Designing a small helical binder for a bacterial reductase-dehydrogenase

A tryptophan on a short helical stretch, with a proline on one side and an isoleucine on the other, was the landmark of the site on this bacterial reductase-dehydrogenase. A second tryptophan lay in a nearby loop. The binder was a helical protein of 72 residues.

Target sequence: MCFNKSVILNNGEKIPQIQLGTWLINNDEVNKVVRQAVNIGYRGFDTAKDYGNESGVGKGIWNSDIERSDIFLTTKLPTAVKDYEGTKKAIDAALDKFGLEYIDLLLIHSPQPWIEVNRTNDRHFKGNLENWRAMEEAVKAGKVRSIGVSNFLQEDIENIVNNGTITPAVNQIEVHIGKVPVELMDYCKKLGIKIEAYSPLSHGKLLNDDQIIAYAKKYNVTPAQLMLAFDMQLGCIVIPKSDNVTEMKENLNINFKISDEDIAKLIKIKE

Starting binder: MSQTLKVLFEKATFRNKADDFPDVSKKKLRKLVTKFADEVDEIIEDDTPDEEINLMMVELVTGYVEKEQANN

A model of the two together, with the target as the first chain:
Amino acid sequence: MCFNKSVILNNGEKIPQIQLGTWLINNDEVNKVVRQAVNIGYRGFDTAKDYGNESGVGKGIWNSDIERSDIFLTTKLPTAVKDYEGTKKAIDAALDKFGLEYIDLLLIHSPQPWIEVNRTNDRHFKGNLENWRAMEEAVKAGKVRSIGVSNFLQEDIENIVNNGTITPAVNQIEVHIGKVPVELMDYCKKLGIKIEAYSPLSHGKLLNDDQIIAYAKKYNVTPAQLMLAFDMQLGCIVIPKSDNVTEMKENLNINFKISDEDIAKLIKIKE
Amino acid sequence: MSQTLKVLFEKATFRNKADDFPDVSKKKLRKLVTKFADEVDEIIEDDTPDEEINLMMVELVTGYVEKEQANN
């Protein structure tokens, strides 16, 4: 690891603080993207069953000139699977798709199926516990090293913590300048749950924002580098998506610090 | 054009992720995508993120295919 710092999860496992997000990268293309990222210095990769590119990510990893143990691989369960037996099958299917013997981090992708997100009151507490039970067993079996959640609110996390035996290692949620869920992040921090920030560059929407550009100028960095440093200084792990070498290199090169005063100002910016 | 279809066409990501549907013909997949895109358009708003739209489509198509295969 030459360009990336690691964070220690609540189970003692190390996770790279900057990882490559693979959302919207074609399965046929992502093999090459992963290999390019490894050559640049990336050691962490984030995918999901619902992204449809797990097999390509796996191929990229095994075709890289680096030990499997030096790679941190995250994937996520399909949200439509909310039962114990279906989860066991989904975990085995993921390992088969990757062509690997273990996953470093497995997440429940959402507390609700995608068509229900923010549209129904059903939090699927029972189904999420069935997911979690199967995930806990996968850890004991050596199929998964760490388990966590994504898009979980406080009540969703309480369900897991109060009724399961392993505390989630992470909650992967949207965090960036313009969208900082301070209360949820504080709750997770109290429990030793790390935040993984998805869409840390707001899908590019804020890269041309006058305030963001002005702060980036102040620190002599790019807007993307400013936004990533912001999340990292809040204690987040970041998973910026990129499919080109120039962006990958820029995103990995975070060698400056935003002042505490400016962090406080940036938190207040609203999208 | 359909907001959902625009997301899928501009990124080409759903069709490129069709490797998860190896037993479904290209013609059948296109019909399913069109059908479910109409359903997703009835649910989403102008500011619904592209990621959410894509994931809803994957969930609906996968759910249909798996249910159909289980009934065979």

All structures and changes in binding described here were computed from modelled interfaces, and none was measured.

At the start, the binder's third helix made most of the contacts, running from the target's W23 past D50 and Y51 to W114 and I115. Its first helix lay near the target's L24 and K97. Each candidate was compared with the baseline, the best design up to that point, and all substitutions refer to the binder.

1. The first candidate combined T13E and E59P and was predicted to bind far worse. T13, in the first helix, had only grazed the target's L24. E59, in the third, had packed against the target's A80, P113 and W114 and hydrogen-bonded to the backbone of W114 and I115. The candidate had no reliable pose. Proline lacks a carboxylate and tends to distort helices, making it a plausible cause, but the substitutions were not tested separately.

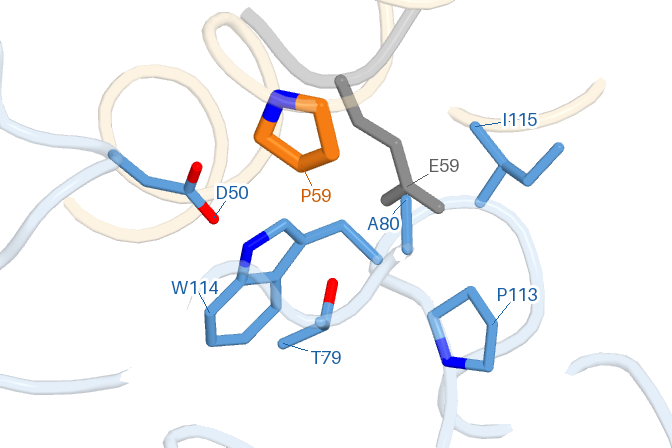
E59P laid onto the earlier pose near the target's P113, W114 and I115, with the old side chain gray, the new one orange and target residues blue. Here and below, any dashes link polar atoms that lie close in one sampled model; the description keeps to bonds found in a majority of the models.

2. With D20S and L55I, predicted affinity was much lower. D20, in the first helix, had formed a salt bridge with the target's K97, while L55, in the third, had rested against the target's D50, Y51 and W114. No convincing placement emerged. Serine removes the charge, and isoleucine branches closer to the backbone than leucine, so either could have contributed.

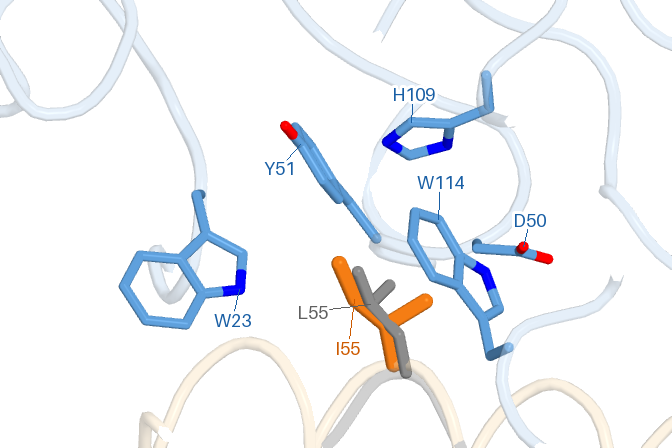
L55I laid onto the earlier pose beside the target's D50, Y51 and W114.

3. E52L was predicted to improve binding. The glutamate, in the third helix, had hardly reached the target's V117, whereas leucine packed against both V117 and W114. A hydrocarbon side chain probably suited these nonpolar neighbours better than a charge did. Elsewhere, the binder's N16 met the target's N27, and its K17 came near the like-charged K49 of the target. E52L entered the baseline.

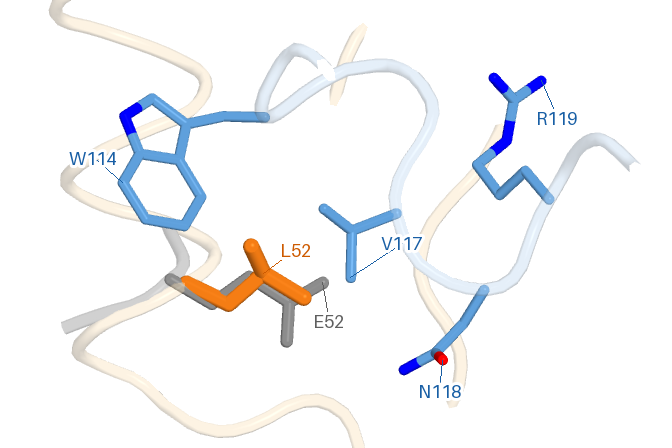
E52L with the target's W114, V117, N118 and R119.

4. D20F left predicted binding about the same. The aspartate's salt bridges to the target's K49 and K97 gave way to phenylalanine packing against Y51 and G52, and the pose shifted. The binder's R15 and E66 gained salt bridges with the target's E29 and K49, respectively, while its N16 lost packing and backbone hydrogen bonds. Gains and losses may have cancelled, and the baseline stood.

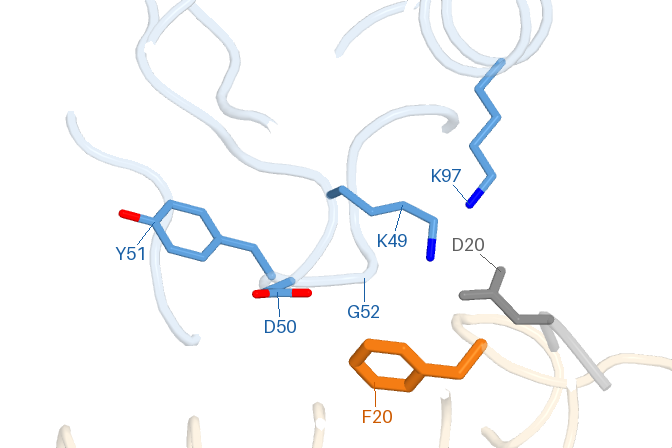
D20F among the target's K49, Y51, G52 and K97.

5. The T13F candidate was predicted to bind worse and was dropped. Threonine had brushed the target's L24, and phenylalanine found no consistent partner despite its greater size. So small a change in contacts did not explain the decline.

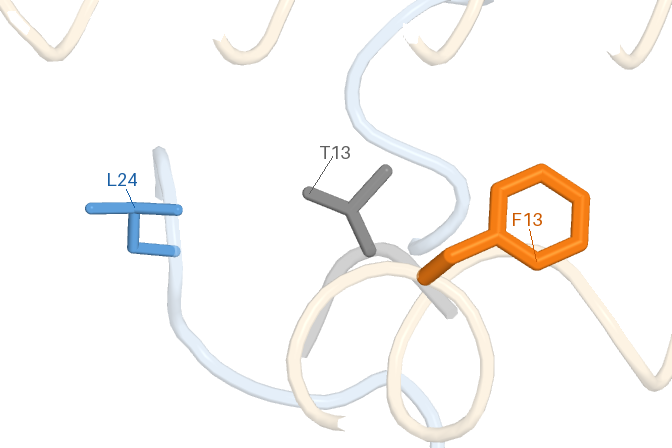
T13F beside the target's L24.

6. Together, N16I and L55W were predicted to impair binding severely. N16, in the first helix, had packed against the target's N26, N27 and G52 and hydrogen-bonded to the backbone of N27 and Y51. L55 had lain against the target's D50 and W114. The candidate could not be placed with confidence. Isoleucine cannot make those side-chain hydrogen bonds, and tryptophan may have been too bulky at 55, but their effects could not be separated.

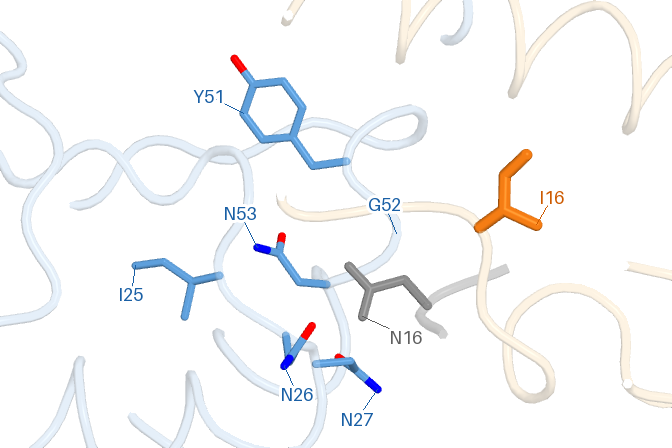
N16I laid onto the earlier pose near the target's N26, N27, Y51 and G52.

7. Pairing K11A with E59R gave a far lower predicted affinity and no dependable pose. K11, in the first helix, had only skimmed the target's N26. E59 had been much more engaged, with a hydrogen bond to the target's T79 in addition to its backbone bonds and packing around W114. That made the charge reversal the likelier cause, though this pair alone could not establish it.

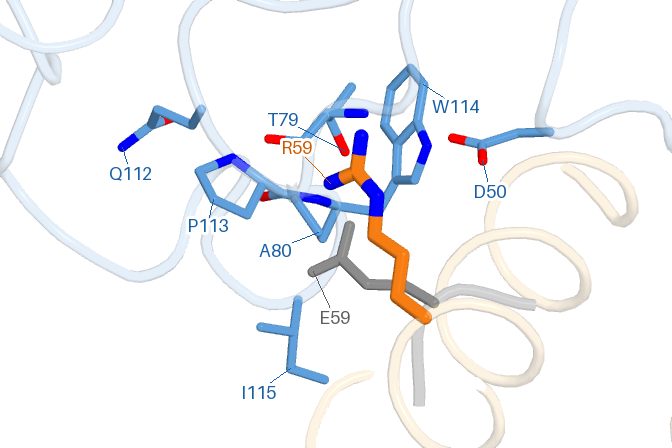
E59R laid onto the earlier pose near the target's T79, P113, W114 and I115.

8. N16L made no appreciable difference to predicted binding and was not kept. Leucine retained none of the asparagine's contacts around the target's N26, N27, Y51 and G52, while the binder's L55 gained contact with the target's W23. The hydrogen bonds of N16 thus appeared dispensable, which shifted suspicion in candidate 6 toward L55W, although isoleucine and leucine need not behave alike.

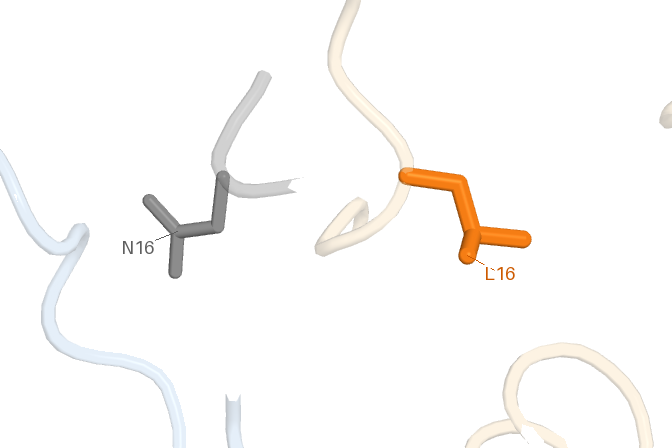
N16L with the old binder laid onto the new pose and no target residue close enough to be drawn.

9. On its own, E59K was predicted to bind far worse. With the glutamate that had bonded to the target's T79 and the backbone of W114 and I115 replaced, no trustworthy pose remained. A carboxylate can accept hydrogen bonds from backbone NH groups, which the side chains of lysine, arginine and proline cannot. Losing that acceptor would fit every substitution tried at 59, and here no second change clouded the result.

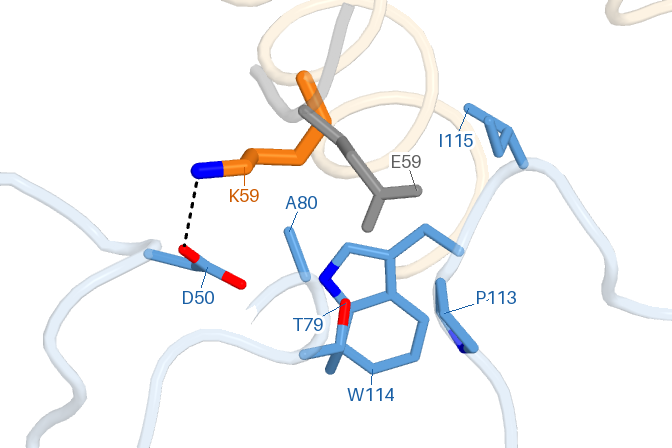
E59K with the target's T79, A80, P113, W114 and I115.

10. Predicted affinity was higher with E51M. The glutamate, in the third helix, had packed against the target's W23, and methionine kept that contact while also reaching Y198. Its flexible, nonpolar chain probably fitted these aromatic rings better. The gain came despite the binder's N16 losing its bond to the target's Y51 backbone. E51M joined E52L in the baseline.

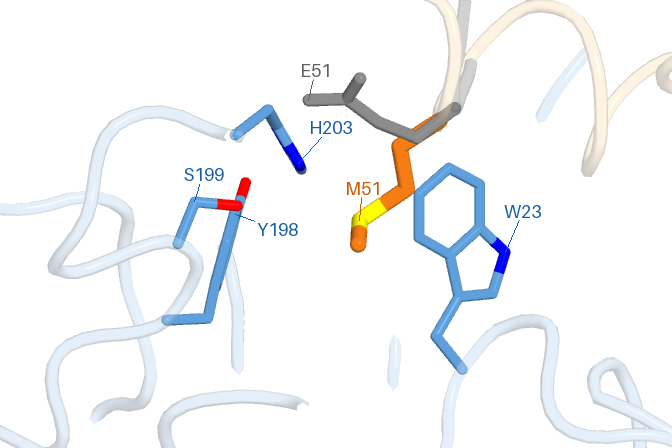
E51M with the target's W23, Y198, S199 and H203.

11. A12N was predicted to leave binding essentially unchanged. Alanine, in the first helix, had no regular contact with the target, and asparagine only brushed its N26. The binder's N16 regained the bond to the target's Y51 backbone, again suggesting that this bond counted for little. The baseline was retained.

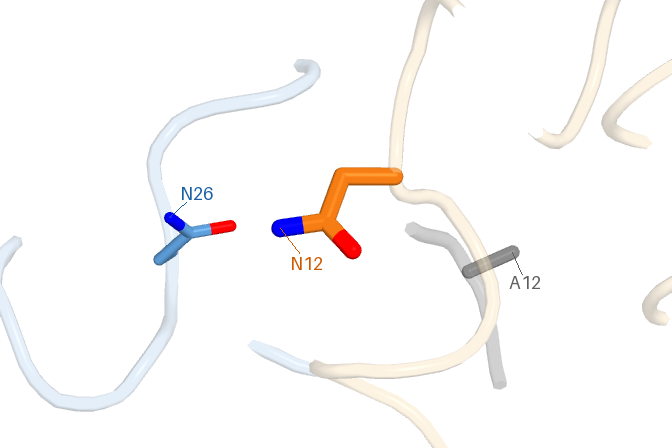
A12N near the target's N26, with the old binder laid onto the new pose.

12. With N54H, predicted affinity stayed about level. Asparagine, in the third helix, had packed against the target's W23. Histidine, whose ring can both pack and hydrogen-bond, added a bond to W23 and contact with L24. The richer contacts brought no clear benefit, and the candidate was set aside.

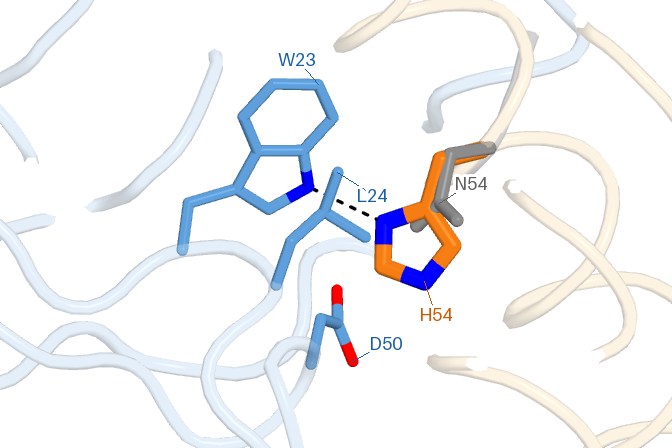
N54H with the target's W23, L24 and D50.

13. N54E was predicted to bind about as well as the baseline and did not replace it. Glutamate kept the packing against the target's W23 and added a hydrogen bond to it, while the binder's D19 lost one to the target's N27. Position 54 seemed to accommodate quite different polar side chains.

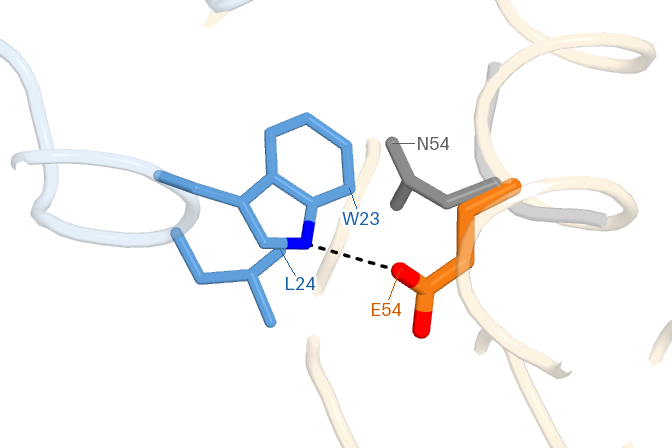
N54E beside the target's W23 and L24.

14. L52A was predicted to impair binding. Leucine had covered the target's W114 and V117, and alanine made no lasting contact. Added contacts from the binder's N16 and L55 to the target's Y51 did not compensate. Together with candidate 3, this suggested that position 52 needed nonpolar bulk, and that removing the charge was not the whole explanation. Leucine stayed.

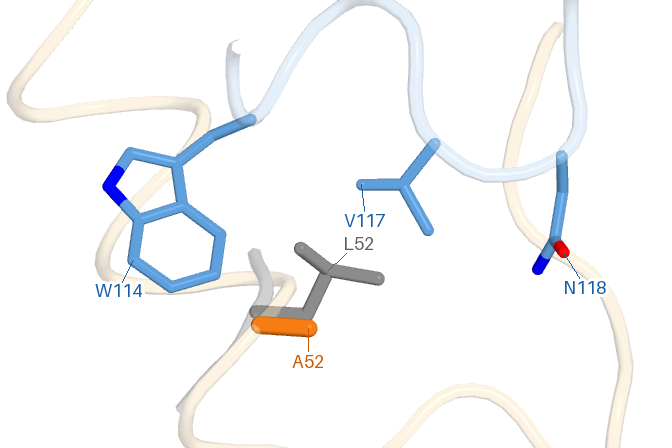
L52A with the target's W114, V117 and N118.

15. Combining A12N and L55F had little effect on predicted affinity. N12 just reached the target's L24, which the binder's T13 now packed against. Phenylalanine kept the leucine's contacts with the target's D50 and W114 and added W23, Y51 and H109. An aromatic ring could apparently fit here, but the wider contact gave no net advantage, and the baseline held.

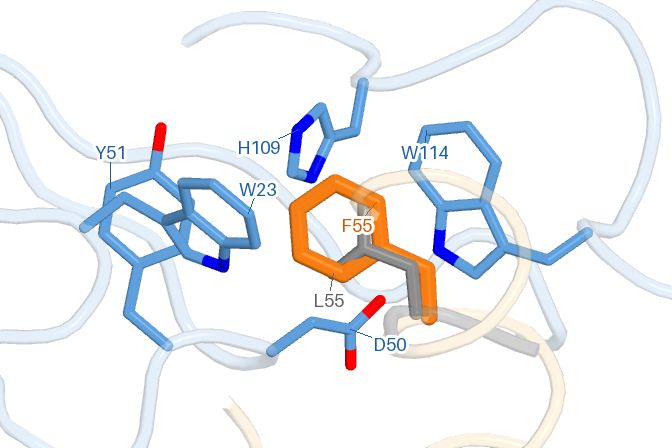
L55F among the target's W23, D50, Y51, H109 and W114.

16. The candidate carrying D20E and N54H was predicted to bind better. The longer E20 kept the salt bridge to the target's K49 and gave up K97, while H54 again bonded to W23 and packed against W23 and L24. The pose shifted, bringing the binder's F9 onto those same two residues. The binder's N16 gained a bond to the target's D50 backbone, and its D19 lost one to the target's N27. Since N54H alone had been neutral, the gain may have come from D20E or from the combination, but D20E was never tested alone. Both entered the baseline.

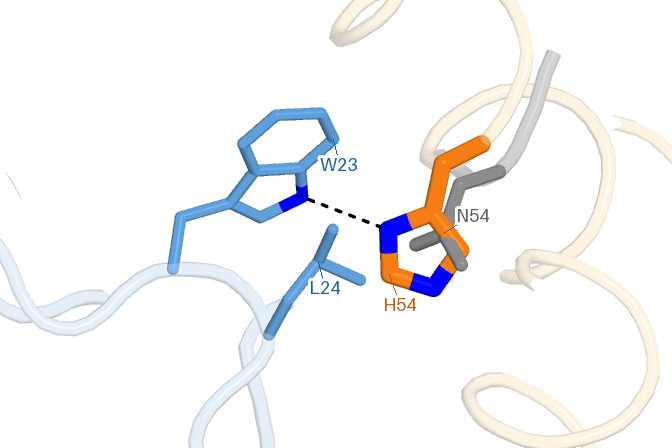
N54H against the target's W23 and L24.

17. On this baseline, A12N with L55F gave a lower predicted affinity. N12 grazed the target's N26, where alanine had grazed L24, and F55 added W23 and H109 to the leucine's contacts. However, the binder's F9 left the target's W23 and L24, and its N16 traded the target's D50 backbone for contacts with N27, Y51 and G52. The pair, neutral earlier, may have undone the new seating of the first helix, and it was not adopted.

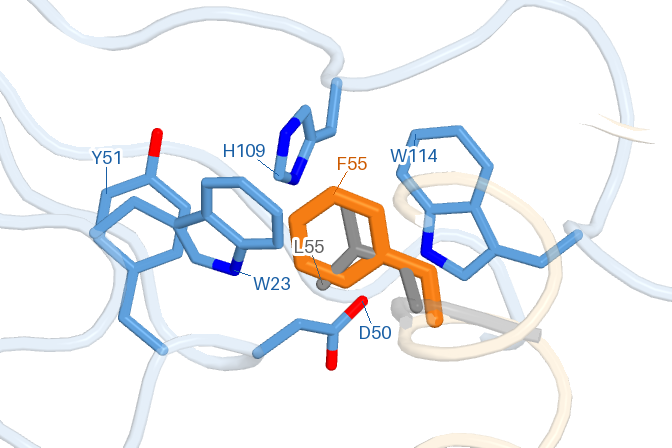
L55F surrounded by the target's W23, D50, Y51, H109 and W114.

The best design overall was candidate 16, carrying D20E, E51M, E52L and N54H. Its modelled interface was confident, and it was predicted to bind far better than the starting design.

Final binder: MSQTLKVLFEKATFRNKADEFPDVSKKKLRKLVTKFADEVDEIIEDDTPDMLIHLMMVELVTGYVEKEQANN

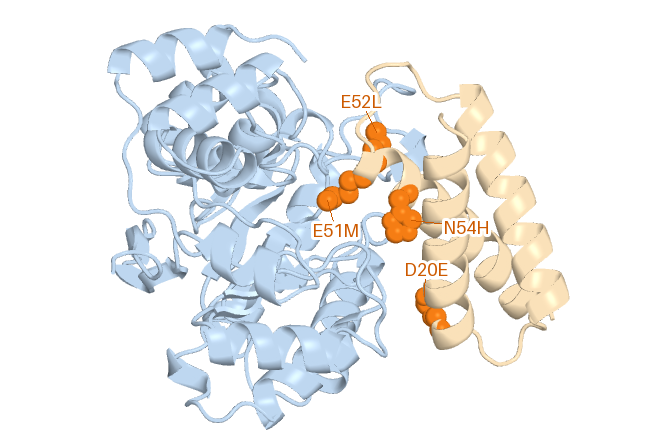
The final complex, with the target pale blue, the binder pale orange and side chains that differ from the start shown as orange spheres.

For this target, the predictions favored an interface carried by the binder's third helix. They favored glutamate at 59, bonding to the target's T79 and the backbone of W114 and I115, with leucine at 52 against W114 and V117 and methionine at 51 against W23 and Y198. Leucine remained the choice at 55, against the target's D50, Y51 and W114. The binder's M56 and L60 covered the target's I115, though neither was varied. E20 and H54 were favored as a pair, in a pose that set the binder's F9 against the target's W23 and L24, while positions 12 and 16 seemed more forgiving.

The predictions argued against a positive charge at 59, glutamate at 51 or 52, alanine at 52 and phenylalanine at 13. Proline at 59 and isoleucine or tryptophan at 55 were also suspect, though seen only alongside other substitutions, and phenylalanine at 55 offered no predicted gain in the pairs tested.